# Side-chain substitutions in a minibinder against a DUF1653 protein

Our target was a bacterial DUF1653 domain-containing protein.

Target sequence: MENRIFHPGDIVRHFKRERLTEGEKRTNRYLYQIVGPAVHSETREPLMVYQALYGDFGLYVRPYAMFCSEVDHKKYPDVKQKYRFEKV

Starting binder sequence: SVELTDKQERQVYQSVNKLIIKAEQGKLDEALNPVERILKGISLEQALAFVEALIEILENFSYAFSPRDYKHMMRRLKQMRREVKRRLAAAQ

This is the structural model for those sequences.
């Protein structure tokens, strides 16, 4: 669990980075910076806010547990990364 | 360090969800009591990893609670951690 607790400023990689070509891996594609945990103001659901370090540098949010979840290896059997997001 | 099982990791996140939701309903202890039961049902090393993960995650969600609820919750969780550490020391 220690490596799975994220803090603002942490850099993480999404599992799709593993599928990039060698040229694309020299960019920040599928790298994100943790902005921090949030709570949905109406439902109280815990969320994670993160920012893409590529493209338009968009802000994204998803349920905290979903952010921390494992790759669906049935859909992606060639992916070696265990978790959808891992610290760099 | 001792790793939690995949099921135990999911239970950590479920506990965070329940604590935040139940605190909003004025029922914080209803989410704390199951945590204590979980800790008693697993190894002492896993229990320490579980409660430490909860404390660390919930420190990042402090604003999700009233100051009074946060103080009570953290006091209860730290008491649980202290008891697990005591039992680990006694078993070593």
């Amino acid at each position: 669990m220690e490596n799975r607790i994220f803090h603002p400023g942490d850099i993480v990689r999404h599992f799709k980075r593993e599928r990039l070509t060698e040229g694309e891996k020299r960019t920040n594609r599928y790298l994100y910076q943790i902005v921090g945990p949030a709570v949905h103001s109406e439902t109280r659901e815990p969320l994670m806010v993160y920012q893409a370090l590529y493209g338009d540098f968009g802000l994204y949010v998803r349920p905290y547990a979903m952010f921390c979840s494992e790759v669906d290896h049935k859909k992606y059997p060639d992916v070696k990364q265990k978790y959808r997001f891992e610290k760099v | 360090s001792v790793e939690l099982t995949d099921k135990q990791e999911r239970q950590v996140y479920q506990s965070v969800n329940k604590l935040i939701i139940k605190a909003e309903q004025g029922k914080l202890d209803e989410a704390l009591n199951p945590v204590e039961r979980i800790l008693k049902g697993i190894s002492l090393e896993q229990a320490l990893a579980f409660v430490e993960a909860l404390i660390e995650i919930l420190e990042n969600f402090s604003y999700a609670f009233s100051p009074r609820d946060y103080k009570h919750m953290m006091r209860r969780l730290k008491q649980m951690r202290r008891e697990v550490k005591r039992r680990l020391a006694a078993a070593q």

Every structure and binding effect I describe was predicted by computation, not measured.

## 1. Position 53

We began with isoleucine in place of Ala53, in the binder's third helix, and the substitution was predicted to be neutral. Both side chains rested against the target's Met1. Elsewhere, the binder gained contacts with target Phe6, Ala38 and Val39, while its Leu4 and Tyr13 lost touch with Met1, so gains and losses may have cancelled. The starting design remained the incumbent, our best so far.

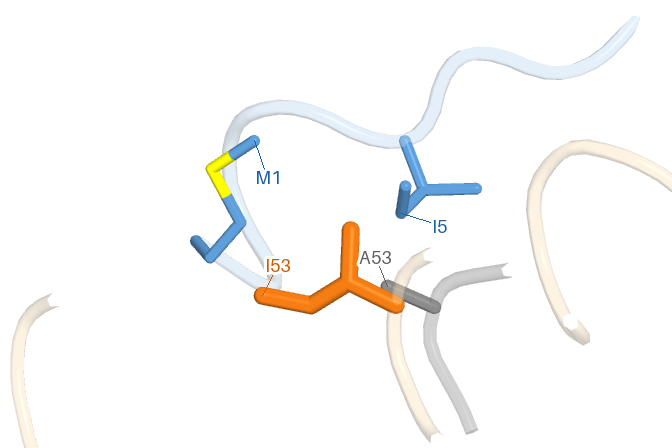
Isoleucine (orange) in place of Ala53 (gray), with the target's Met1 and Ile5 in blue. These views use one predicted model apiece and draw its polar contacts as dashes; some don't hold up in repeat predictions, and the text doesn't count them.

## 2. Position 53

Valine in place of Ala53 also came out level in the prediction. It touched the target's Met1 as alanine had, and no other contacts changed. Extra hydrophobic bulk apparently added little here, and alanine stayed.

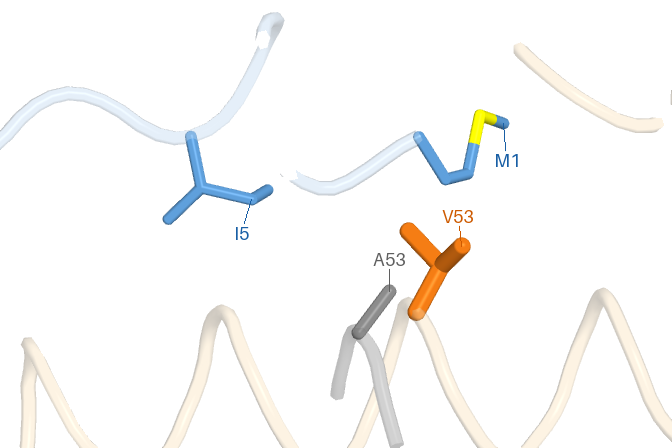
Valine in place of Ala53, beside the target's Met1 and Ile5.

## 3. Position 20

In the binder's first helix, valine in place of Ile20 was predicted to be neutral. Isoleucine lay against the target's Arg44 and Pro46. Valine, one carbon smaller, kept those partners and also met target Val39, but the added contact brought no clear advantage, so the incumbent stood.

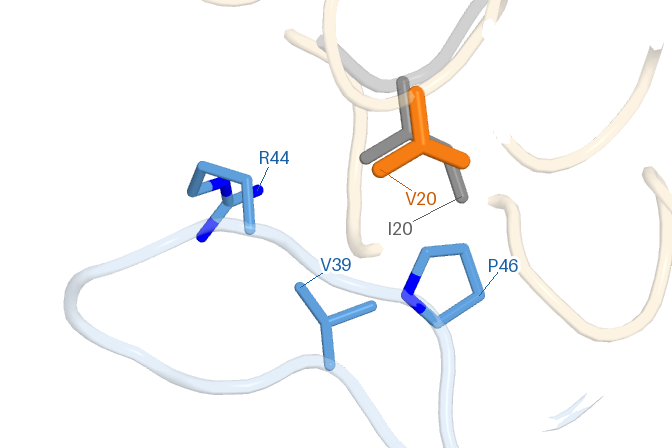
Valine in place of Ile20, with the target's Val39, Arg44 and Pro46.

## 4. Position 60

Methionine in place of Asn60, in the third helix, was predicted to be beneficial. Asparagine had only grazed the target's Ile5, Phe6, His7 and Pro37. Methionine settled against His7, and the binder's Val12 picked up a contact with target Met1. A flexible, nonpolar side chain plausibly suited this largely hydrophobic patch better than a short amide that formed no hydrogen bond to it. Met60 was carried forward.

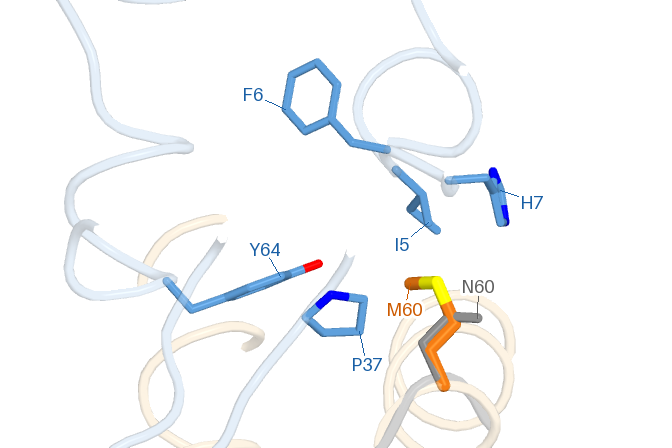
Methionine in place of Asn60, among the target's Ile5, Phe6, His7, Pro37 and Tyr64.

## 5. Position 49

Valine in place of Ala49, earlier in the same helix, came out ahead in the prediction. Alanine had made no consistent contact with the target, whereas valine reached its Met1. The added methyl groups probably extended the hydrophobic surface around that methionine. This design became the incumbent.

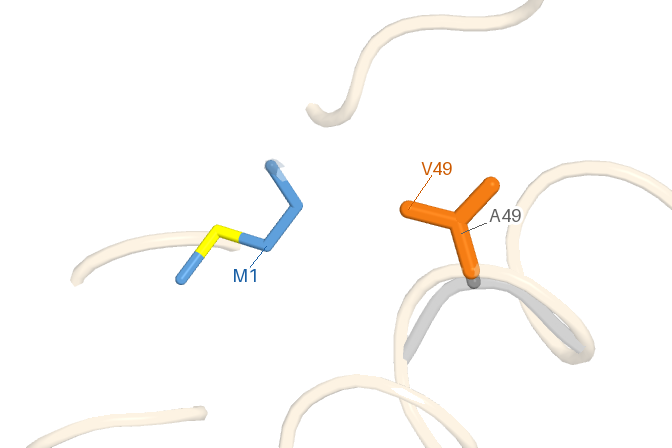
Valine in place of Ala49, next to the target's Met1.

## 6. Position 85

Next came valine in place of Lys85, in the fourth helix, which was expected neither to help nor to hurt. Neither residue engaged the target in a sustained way, which may be why removing a charge mattered so little. The incumbent kept its lysine.

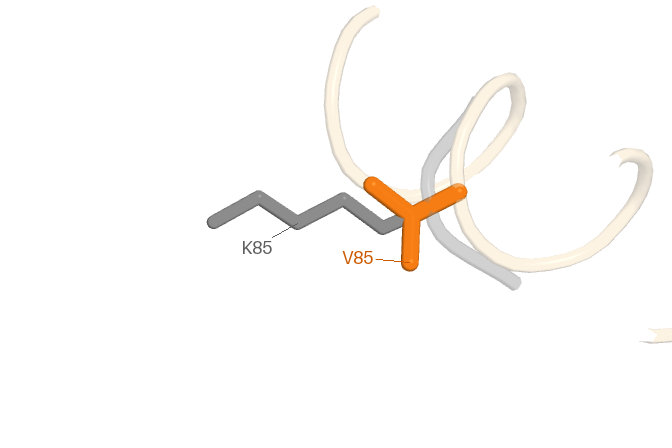
Valine in place of Lys85, with no target residue near enough to be drawn.

## 7. Position 64

Arginine in place of Ala64, in the binder's third helix, was predicted to be strongly deleterious. The alanine's backbone had formed a hydrogen bond with the target's Arg44. With arginine, the binder could not be placed reliably on the target, so I had no new contacts to interpret. A long, positive side chain might have crowded or repelled Arg44, but that was only an inference. Ala64 stayed.

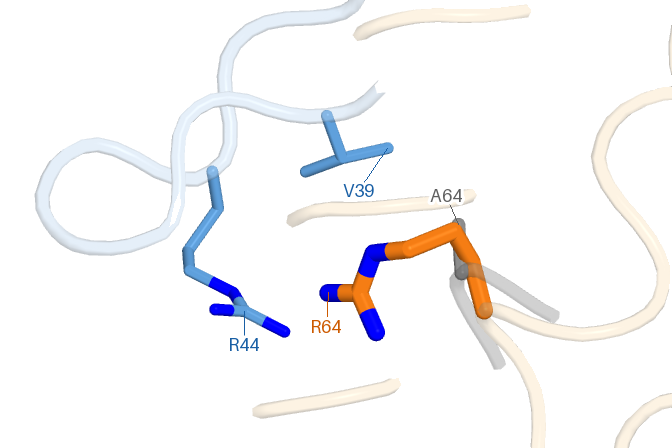
Arginine in place of Ala64, with the target's Val39 and Arg44.

## 8. Positions 4, 20 and 63

This design combined tyrosine in place of Leu4, leucine in place of Ile20 and isoleucine in place of Tyr63, and it came out far behind in the prediction. In the incumbent, the loop residue Leu4 touched target Met1, Ile20 lay on target Arg44 and Pro46, and Tyr63 hydrogen-bonded to the target backbone at Pro37 and Ala38. The variant gave no trustworthy model of the complex, and I could not assign the loss to any one substitution. None was retained.

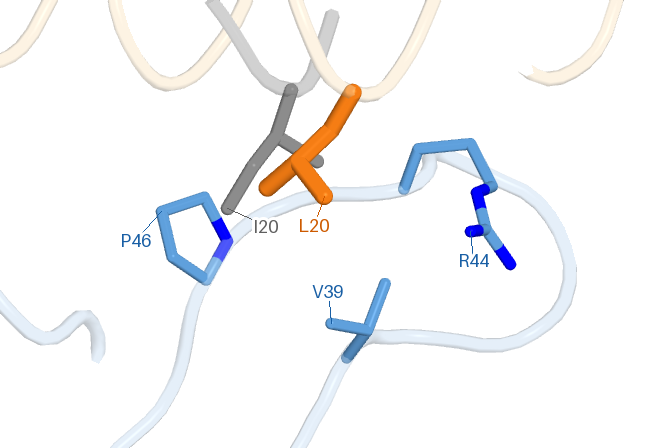
Leucine in place of Ile20, with the target's Val39, Arg44 and Pro46.

## 9. Position 56

Aspartate in place of Glu56, in the third helix, was expected to hurt. Glutamate had leaned on the target's Ile5 and hydrogen-bonded to its His7. Aspartate merely brushed Ile5 and lacked that bond, and the binder's Met60 also came away from His7. Because the charge was unchanged, the shorter reach seemed the likely cause. Glu56 remained.

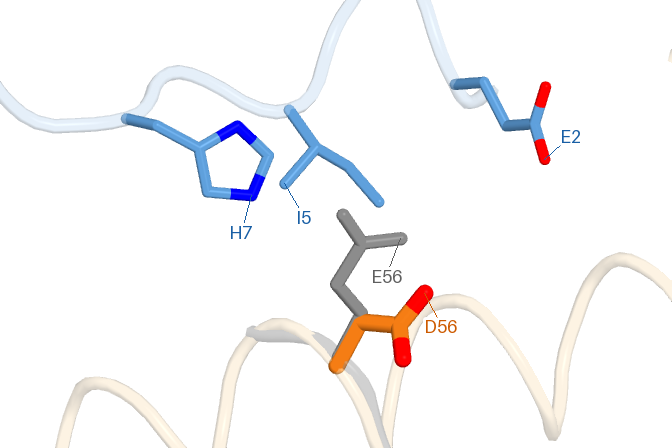
Aspartate in place of Glu56, near the target's Glu2, Ile5 and His7.

## 10. Position 6

Histidine in place of Asp6, in the first helix, came out behind in the prediction. Aspartate had occupied a mixed environment, forming a salt bridge with the target's Lys82 while pressing against its similarly charged Glu70. Histidine stayed against Glu70 and hydrogen-bonded to it, but gave up the salt bridge. With a bulky ring to accommodate, that exchange may not have paid off. The incumbent was unchanged.

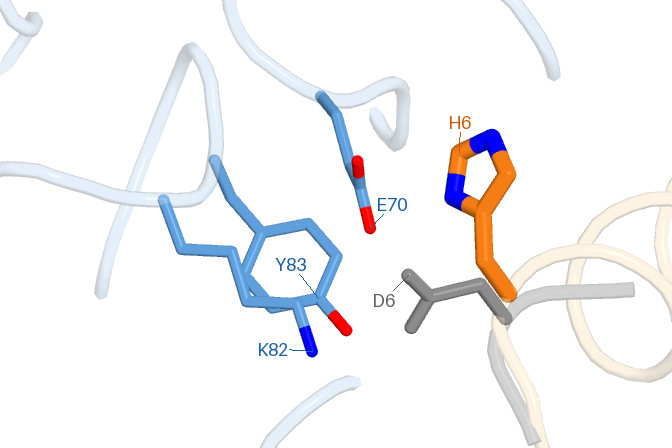
Histidine in place of Asp6, with the target's Glu70, Lys82 and Tyr83.

## 11. Position 6

Serine in place of Asp6 was predicted to be beneficial. Like histidine, serine removed the charge repulsion, hydrogen-bonded to target Glu70 and gave up the bridge to target Lys82, so those changes alone could not explain the opposite outcomes. Size offered a possible reason, since the small hydroxyl made its bond without pressing the side chain against Glu70. Although the binder's Met60 lost contact with target His7, this design became the incumbent.

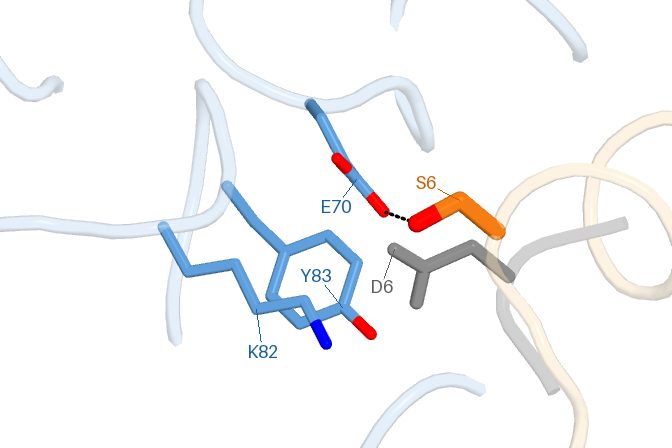
Serine in place of Asp6, with the target's Glu70, Lys82 and Tyr83.

## 12. Position 13

Methionine in place of Tyr13, further along the first helix, was predicted to be deleterious. Tyrosine had spanned the target's Met1 and a helical patch formed by its Tyr64, Ala65 and Cys68. Methionine held the patch but lost Met1. A broad, rigid ring probably covered this surface better than a slender, flexible chain, and Tyr13 stayed.

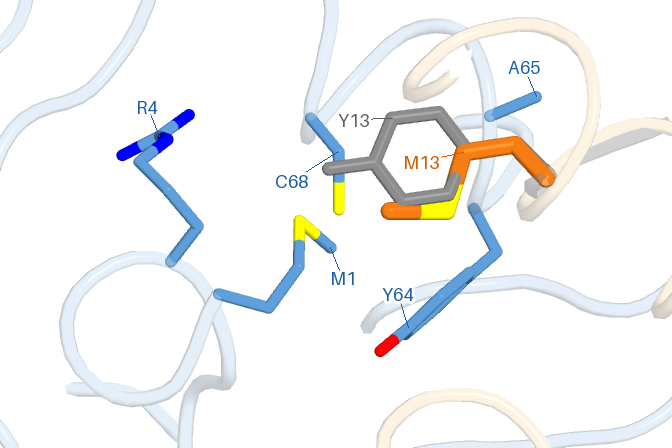
Methionine in place of Tyr13, among the target's Met1, Arg4, Tyr64, Ala65 and Cys68.

## 13. Position 63

Phenylalanine in place of Tyr63, in the third helix, was expected to help. Tyrosine had touched the target's Val39 and hydrogen-bonded to the backbone of its Pro37. Phenylalanine gave up that bond and lay along the target strand across Pro37, Ala38 and Val39. The binder's Ile20 also gained contact with Val39, and its Met60 with Pro37. Removing the hydroxyl seemingly let the ring sit more snugly, outweighing the lost bond. Phe63 joined the incumbent.

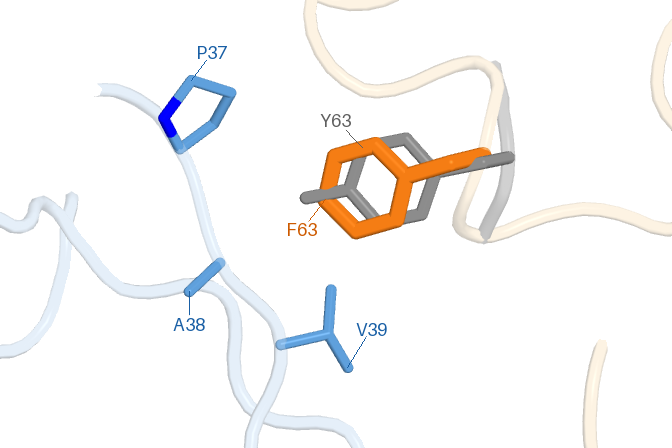
Phenylalanine in place of Tyr63, beside the target's Pro37, Ala38 and Val39.

## 14. Position 20

Valine in place of Ile20 returned on this newer background and was again predicted to be neutral. It kept isoleucine's contacts with target Val39 and Pro46 but lost Arg44, while the binder's Met60 shifted from target Pro37 to Ile5. The site appeared to tolerate either branched side chain, and the incumbent stood.

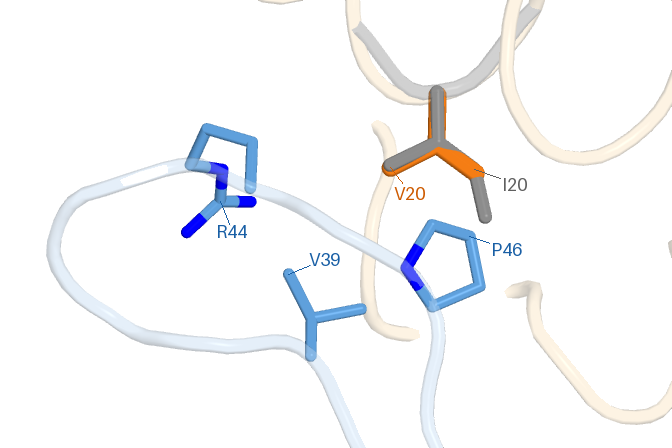
Valine in place of Ile20, near the target's Val39, Arg44 and Pro46.

## 15. Positions 53, 56 and 63

Together, valine in place of Ala53, aspartate in place of Glu56 and isoleucine in place of Phe63 were expected to hurt badly. Val53 still touched target Met1, and Asp56 still touched target Ile5, but Ile63 had no lasting hold on the target. The binder's Ile20 and Phe61 also lost target Val39, and its Ile21 lost target Arg44.

Those losses made the missing ring a plausible contributor. However, Ile63 was never tried alone, and Asp56 had already come out behind by itself, so the cost could have been shared. Nothing was carried forward.

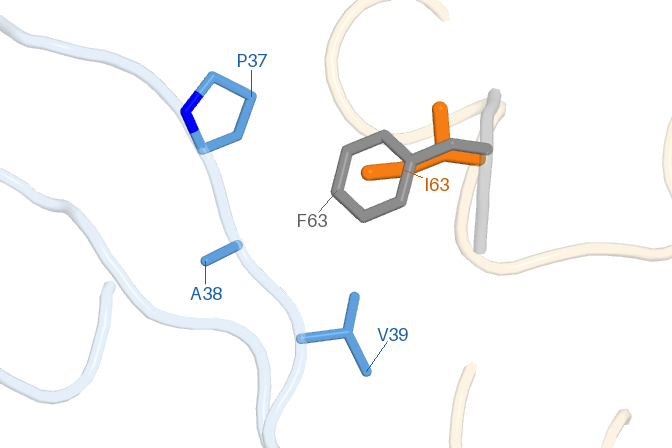
Isoleucine in place of Phe63, with the target's Pro37, Ala38 and Val39.

## 16. Positions 12, 17 and 20

Leucine in place of Val12, threonine in place of Asn17 and valine in place of Ile20, all in the first helix, together came out ahead in the prediction. Each kept its predecessor's partners on the target: Leu12 skimmed Met1, Thr17 met Pro46, and Val20 lay against Val39, Arg44 and Pro46. The binder's Glu9 and Tyr13 lost touch with Met1, so the contacts did not explain the gain. Valine alone had been neutral, and the other two were never isolated, so the credit went to the combination. All three were kept.

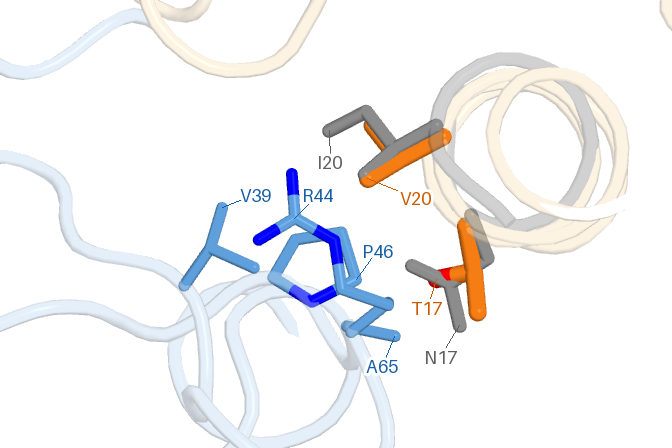
Valine in place of Ile20 and threonine in place of Asn17, with the target's Val39, Arg44, Pro46 and Ala65.

## What the predictions favored

Design 16 was the best overall and came out far ahead of the start in the prediction, with a confidently modelled interface. It carried Ser6, Leu12, Thr17, Val20, Val49, Met60 and Phe63.

Final binder sequence: SVELTSKQERQLYQSVTKLVIKAEQGKLDEALNPVERILKGISLEQALVFVEALIEILEMFSFAFSPRDYKHMMRRLKQMRREVKRRLAAAQ

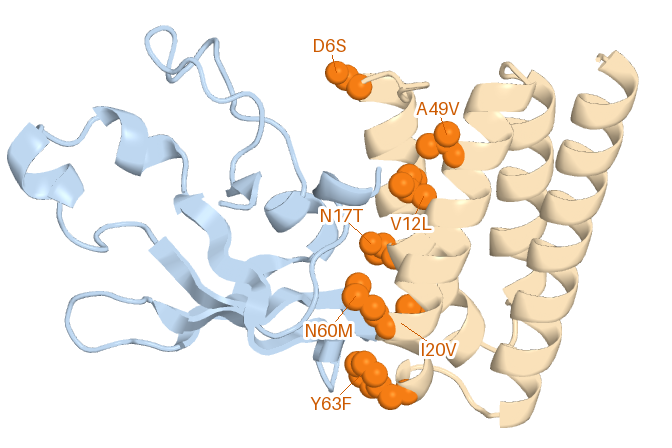
The whole final complex, with the target in pale blue, the binder in pale orange and the side chains that differ from the start as orange spheres.

So what did this target want from a binder? The predictions favored an aromatic, hydrophobic center. The binder's Phe63 lay along the target strand from Pro37 to Val39, and its Tyr13 covered the target helix at Tyr64, Ala65 and Cys68. The binder's Phe61 and Ile57, never varied, both met target Tyr64, with Phe61 also reaching Pro37, Val39 and Pro46. Around that center, the models preferred methionine at binder position 60, by target His7, and valine at position 49, by target Met1. They accepted isoleucine or valine at position 20 and gained nothing from extra bulk at position 53.

Among the polar contacts, the predictions favored a small hydrogen-bonding residue at binder position 6, facing target Glu70, and the full length of glutamate at position 56. The final model also retained a salt bridge from binder Glu24 and a backbone hydrogen bond from binder Ala64, both to target Arg44, along with a hydrogen bond from binder Glu9 to target Tyr83.

The predictions argued against histidine at binder position 6, methionine at 13, aspartate at 56 and, most strongly among single substitutions, arginine at 64. Both designs with isoleucine at 63 also fell far behind. Each carried other substitutions, but together they suggested keeping an aromatic ring on that target strand.